The target is the very short patch repair endonuclease from Actinomycetota.

Target sequence: MRRNRCRDTAAELAVRRELHRRGYRFLVDATPAGTNRRRRADVVLRGPRIALFVDGCFWHSCPEHLHLPRANADWWRAKLASVVARDRDTDRHLLEHGWWPTRAWEHEDPADVVDDVAVAVRLRRILAALA

Starting nanobody, numbered sequentially: QVQLQESGGGLVQPGGSLRLSCAASGFTIYDYSMSWVRQAPGEGREWVSSIPPMRDRTYYADSVKGRFTIARDNVKNTLYLLMDSLKSDDTAVYYCAKGNGVGGGRGDIDYWGQGTQVTVSS

This is the structural model for those sequences.
């Protein structure tokens, strides 16, 4: 049986390796504490309360790379729309429970993704000081 | 109804700092590209900084890189611009701008705030 997410898996691993190299501590494929257990994130940073998702461009409707299959286009359009709706619902749920969702695309350089995680950590610290 | 309300401008000496805020209502800022744009007296509008939907990836004009920080508080639905090491050339009215993110694509700016004045003088 062929795995549907081989490319997405490689992207997740590359991001995890970069996080590890930079000294971040994180959980993999985990439910952020205090949230619905069905809302698993690819990476969870507990300290700054950040939930990272590494999204495949096809399944998560990347605006730069989305290409609908020609066959059954209406079915694929509806299927992909349901994934986008679930992503947005997940993100709102996380925000409501004090977690910051962050989404990176599979095509992105892992170093750039982790630079953005560092930015998110800094922004959470800044916003906490403004409270 | 979409509204953007900027605040936090004022008079500051060169080298000083300011924090601009943009309270948004009628939409969720997490879902759209959000930008800061400024207009100096007698000049056209100049893009300053942007943050895309669903991501804390930040973009800056070369003139402000390293000095300004855009931040998005998705809980308070508020966009910020933290300005450090201010120069006289930063004097301008600063506008918060909402991009058109409907359908997940990048789009033109479709809503603007009224602006907040930043004046940097000795």
């Amino acid at each position: 049986m062929r795995r549907n997410r081989c490319r997405d898996t490689a992207a997740e691993l590359a991001v995890r390796r970069e996080l590890h190299r930079r000294g971040y501590r994180f959980l993999v494929d985990a439910t952020p504490a205090g949230t619905n257990r069905r809302r698993r994130a690819d990476v969870v940073l507990r300290g700054p309360r950040i939930a990272l998702f590494v999204d495949g461009c096809f399944w998560h409707s990347c605006p730069e790379h989305l290409h609908l299959p020609r066959a059954n286009a209406d079915w694929w359009r509806a299927k992909l729309a349901s994934v986008v709706a679930r992503d947005r619902d997940t993100d709102r749920h996380l925000l409501e429970h004090g977690w910051w969702p962050t989404r990176a695309w599979e095509h992105e350089d892992p170093a750039d993704v982790v630079d953005d995680v560092a930015v998110a950590v800094r922004l959470r610290r800044i916003l906490a000081a403004l409270a | 109804q979409v509204q953007l309300q900027e605040s936090g401008g004022g008079l500051v000496q060169p080298g000083g700092s300011l924090r601009l805020s943009c309270a948004a209502s009628g939409f969720t800022i997490y879902d759209y590209s959000m930008s800061w744009v400024r207009q100096a007296p007698g000049e056209g509008r100049e893009w300053v900084s942007s943050i895309p939907p669903m991501r804390d990836r930040t973009y800056y004009a070369d003139s402000v890189k390293g000095r300004f920080t855009i931040a998005r508080d998705n809980v308070k639905n508020t966009l910020y611009l933290l300005m450090d090491s201010l120069k006289s050339d930063d004097t301008a009215v600063y506008y918060c701008a909402k991009g058109n993110g409907v359908g997940g694509g990048r789009g033109d700016i479709d809503y603007w705030g009224q602006g907040t004045q930043v004046t940097v003088s000795s």

All structures and mutation effects here are inferred from computer predictions, not measured.

The first variant carries M54→G, R55→N and D56→N in CDR2. In the starting parent, M54 and R55 hydrogen-bond to the backbone of target R103, R55 pairs with target E108 and D116, and D56 rests against target W100 and A120. For this binder, the mutations are predicted to hinder binding severely. No reliable pose emerges, perhaps because the loop loses charge pairing while gaining flexibility. We keep the parent.

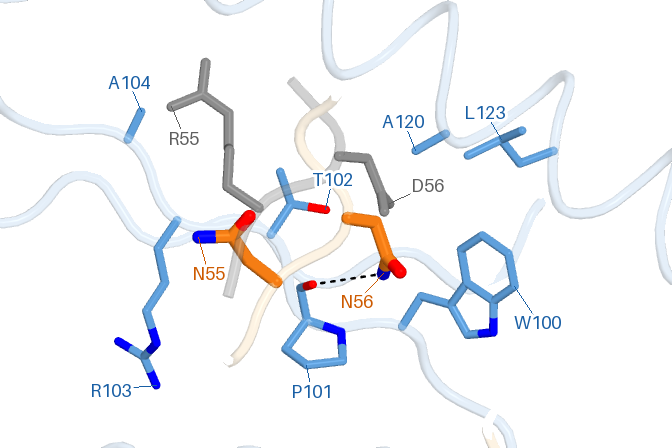
D56→N and R55→N near target W100, R103 and A120, with old side chains gray, new ones orange and target residues blue. The close-ups each come from a single predicted structure, whose polar contacts are dashed; a bond that most other predictions lack is treated as absent in the text.

Next come T28→I and M54→R. T28, in CDR1, has no steady partner, while M54 makes its backbone bond. The modelled complex binds more tightly than the parent's, so this variant becomes the parent. I28 lies against target R92, and R54 keeps the backbone bond while touching target R88. Added packing may outweigh the repulsion between the neighboring arginines.

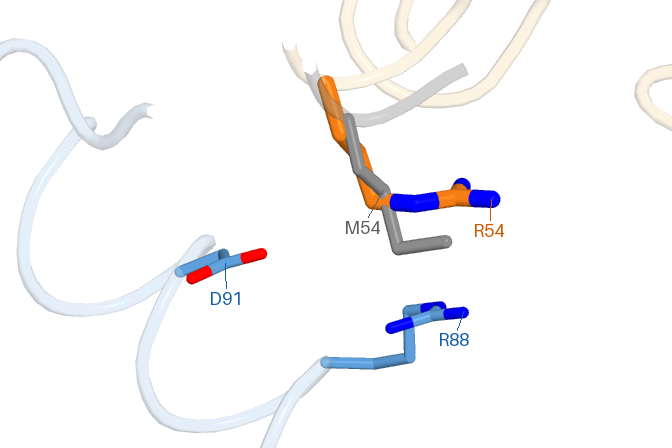
M54→R beside target R88 and D91.

Now take D56→L and T58→F. D56 hydrogen-bonds to target W100 and touches A120 and L123, while T58 grazes target V119. Incorporating the pair is expected to reduce affinity. L56 meets target T102, D116 and V117, and F58 also meets D116. Binder R55 abandons target E108 and D116 for target D55, suggesting that the hydrophobic groups displace the loop from its acidic partners.

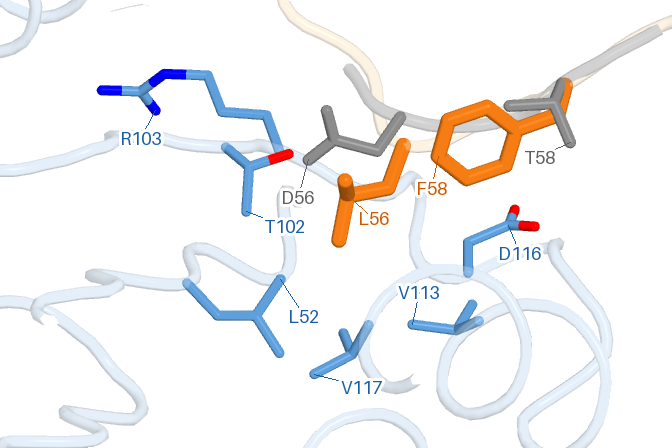
D56→L and T58→F near target T102, D116 and V117, with the old binder overlaid on the new pose.

Another variant combines D31→Q, D56→V and R57→H. D31 and R57 form salt bridges with target R92 and D116 respectively, and D56 bonds to target W100. These mutations are predicted to hinder binding greatly. The binder cannot be placed confidently, plausibly because both CDR1 and CDR2 lose charge pairs.

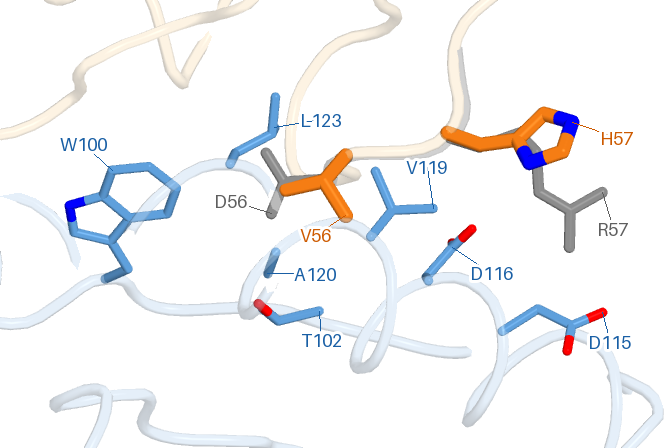
D56→V and R57→H near target W100, D116 and A120.

Consider Y30→L, R54→I and R57→H. Y30, in CDR1, hydrogen-bonds to target D91 and nestles against L95 and P101. R54 touches target R88, and R57 pairs with target D116. The computed complex is far weaker than the parent's, with no dependable pose. Leucine cannot replace tyrosine's hydrogen bond, though losing the arginines may matter as much.

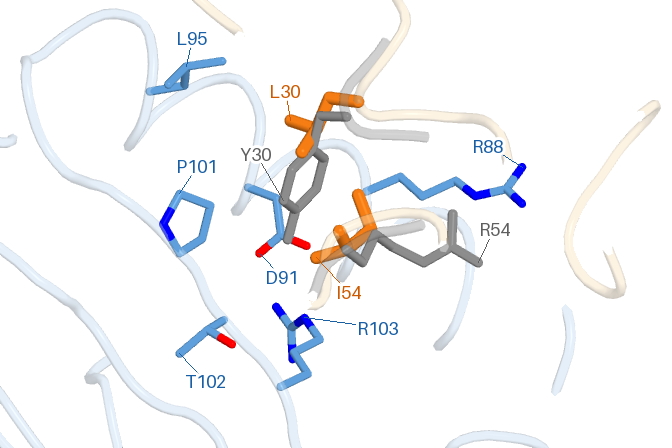
R54→I and Y30→L near target R88, D91 and L95.

P52→N in CDR2, with V102→E and G103→Y in CDR3, alters residues that lack steady target contacts. Incorporating them is predicted to boost affinity, and all are carried forward. E102 forms a salt bridge with target R88, Y103 leans on target P63, and N52 still has no steady partner. Recruiting CDR3 probably helps by widening the interface.

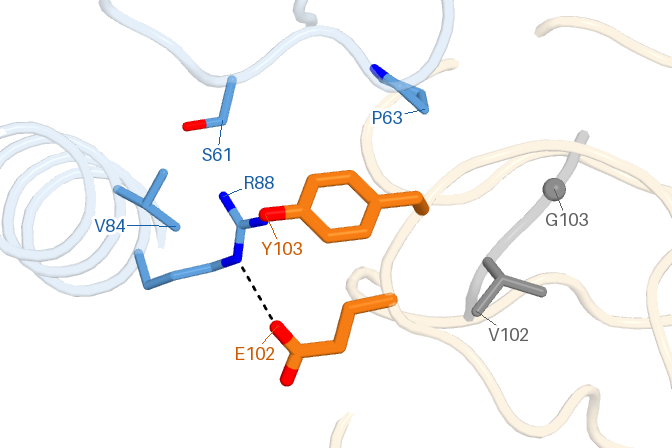
G103→Y and V102→E near target P63 and R88, with the old binder overlaid on the new pose.

Y30→F, R54→K and E102→D each substitute a close chemical relative. Y30 bonds to target D91 and the P101 backbone, while R54 and E102 contact target R88. For this binder, the set is expected to hinder binding. F30 keeps the packing but loses the hydrogen bonds, D102 loses its salt bridge, and binder Y103 leaves target P63. K54 gains a bridge to target D91, apparently too little compensation for a missing hydroxyl and a shorter acid.

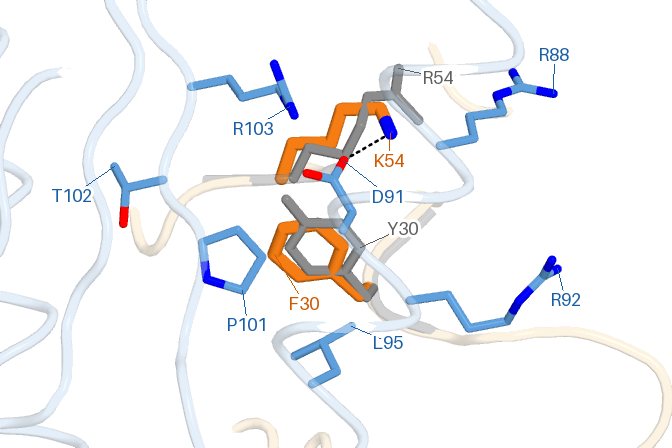
R54→K and Y30→F near target R88, D91 and P101.

Turn to Y30→T, D31→W and I51→L. Y30 sits against target D91, L95 and P101, D31 pairs with target R92, and I51 skims target L123. The modelled complex binds much less tightly than the parent's. T30 makes no steady contact, W31 lies against target R88, and L51 remains marginal. Binder R55 also loses its bond to the target backbone. Threonine seems too small to fill the tyrosine's site, and tryptophan cannot supply the salt bridge.

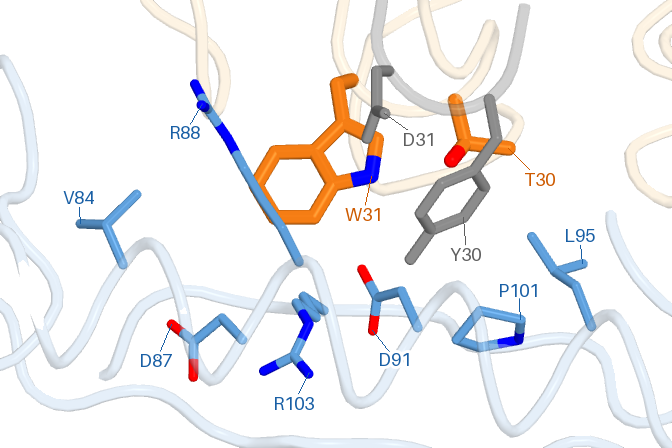
Y30→T and D31→W near target R88, D91 and L95.

R54→E, R55→Y and R57→G replace the CDR2 arginines. R54 adjoins target R88, and the others pair with target E108 and D116. Incorporating these mutations is predicted to reduce affinity sharply. No convincing pose forms, likely because a now acidic loop faces an acidic patch.

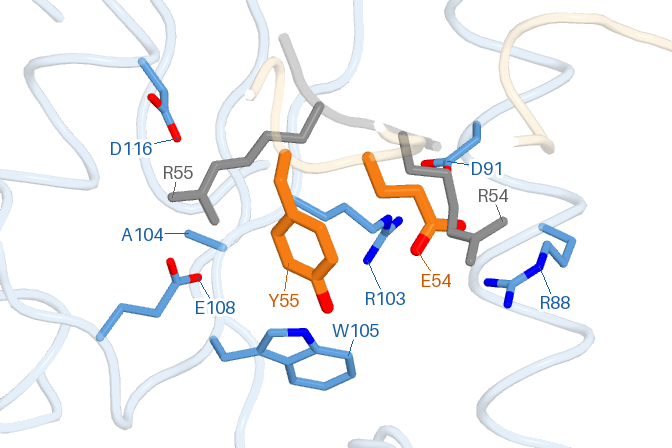
R55→Y and R54→E near target R88, E108 and D116, with the variant overlaid on the parent's pose.

Now combine R55→Y, R57→Q and Y103→H. The arginines engage target E108 and D116, and Y103 touches target P63. The combination is computed to hinder binding strongly, and the binder's placement is uncertain. Keeping R54 apparently cannot make up for the other losses.

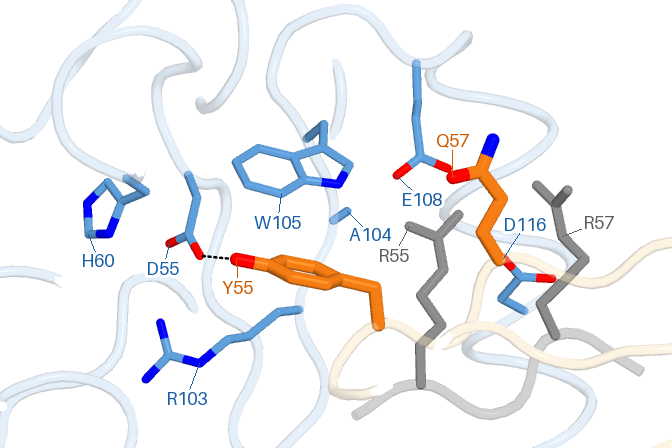
R55→Y and R57→Q near target W105, E108 and D116.

With Y30→V, R54→D and R57→Q, the outgoing residues contact target D91, R88 and D116 respectively. The predicted complex is much weaker than the parent's and has no well-defined pose. An acid at binder position 54 might seem to suit target R88, but target D91 is also nearby and could repel it. The accompanying mutations leave that explanation open.

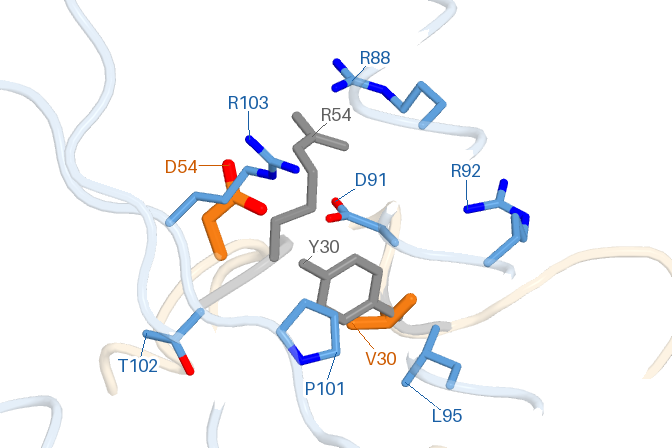
Y30→V and R54→D near target R88, D91 and L95, with the variant overlaid on the parent's pose.

Next are R55→Q, R57→Q and T58→M. The arginines bridge to target E108 and D116, and T58 brushes target V119. Incorporating the set is expected to reduce affinity greatly. Q55 hydrogen-bonds to target E108 and the R103 backbone, Q57 scarcely reaches the acids, and M58 settles against target V119. Neutral hydrogen bonds appear to be poor substitutes for salt bridges here.

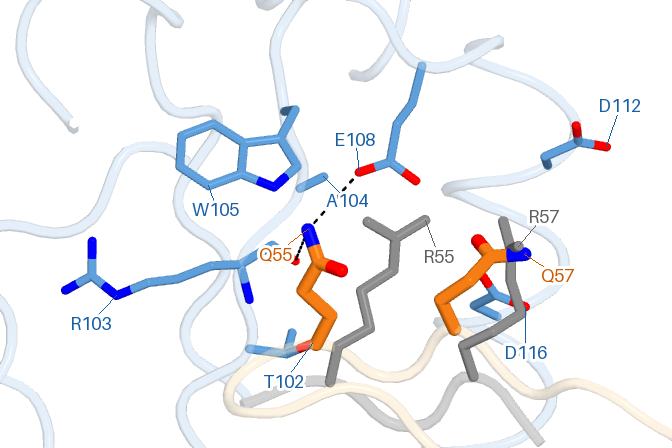
R55→Q and R57→Q near target R103, E108 and D116.

Y30→L, R55→Q and R57→I change the tyrosine beside target D91 and the arginines facing target E108 and D116. For this binder, they are predicted to hinder binding severely. No trustworthy pose remains, presumably because separate anchoring regions are disturbed together.

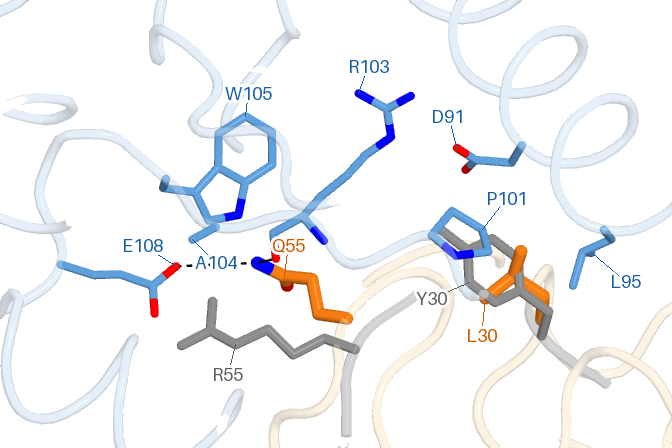
R55→Q and Y30→L near target D91, P101 and E108.

Take D31→E, T58→L and N100→K. D31 pairs with target R92, T58 only just reaches target V119, and N100, in CDR3, has no steady partner. The modelled complex binds more tightly than the parent's, making this the new parent. E31 preserves the salt bridge, binder L58 and D56 both press against target V119, and K100 stays unengaged. Better coverage of that hydrophobic helix residue is a plausible cause, although no mutation is tested alone.

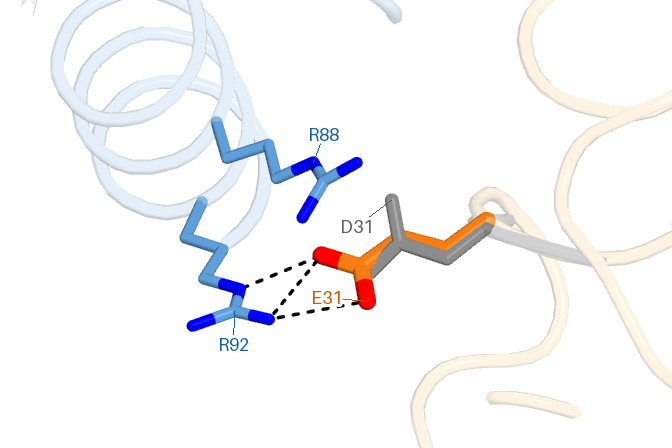
D31→E beside target R88 and R92.

Now consider Y30→M and R54→D. In this parent, Y30 hydrogen-bonds to target D91 and R54 forms a salt bridge with it. Incorporating the pair is predicted to reduce affinity steeply. The binder finds no reliable pose, possibly because that target acid loses its partners and faces a like charge.

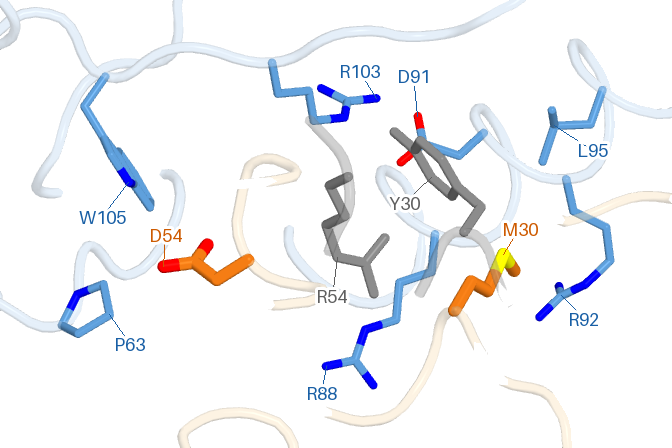
Y30→M and R54→D near target R88, D91 and L95.

Another variant carries R55→S, D56→L and L58→S. R55 pairs with target E108 and D116, D56 touches target V119, A120 and L123, and L58 also covers V119. These mutations are expected to hinder binding greatly. S55 keeps the bond to the target backbone but no salt bridges, L56 shifts toward target T102, D116 and V117, and S58 loses contact. The serines likely offer too little reach, and neither the charge nor the hydrophobic surface they replace.

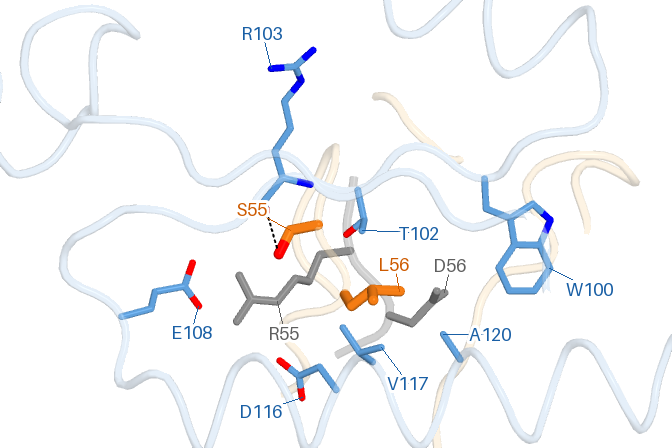
D56→L and R55→S near target T102, E108 and D116.

The best design overall carries T28→I, D31→E, P52→N, M54→R, T58→L, N100→K, V102→E and G103→Y, and is predicted to bind far better than the starting nanobody.

Final sequence: QVQLQESGGGLVQPGGSLRLSCAASGFIIYEYSMSWVRQAPGEGREWVSSINPRRDRLYYADSVKGRFTIARDNVKNTLYLLMDSLKSDDTAVYYCAKGKGEYGGRGDIDYWGQGTQVTVSS

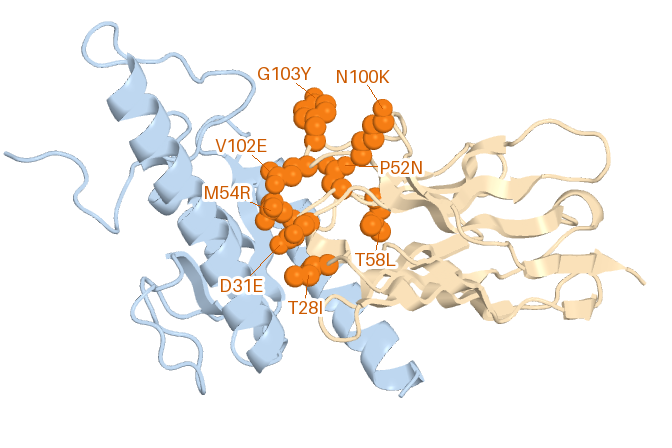
The final complex, with the target pale blue, the binder pale orange and side chains that differ from the start as orange spheres.

For this target, the predictions favor a positively charged CDR2. Arginines at binder positions 55 and 57 pair with target E108 and D116, while one at 54 reaches target D91 and bonds backbone to backbone with the strand at R103. In CDR1, they favor tyrosine at 30, offering a hydroxyl to target D91 and a ring to L95 and P101.

Around this core, the preferred designs place acids at binder positions 31 and 102 against target R92 and R88, with glutamate's reach apparently useful at 102. Binder I28, L58 and Y103 add packing against target R92, V119 and P63 respectively, and the unchanged framework touches target L127 and L130.

The predictions disfavor neutralizing or reversing the CDR2 arginines, stripping Y30 of its ring or hydroxyl, and making binder D56 hydrophobic. Because every variant combines mutations, these preferences are patterns across variants rather than isolated effects.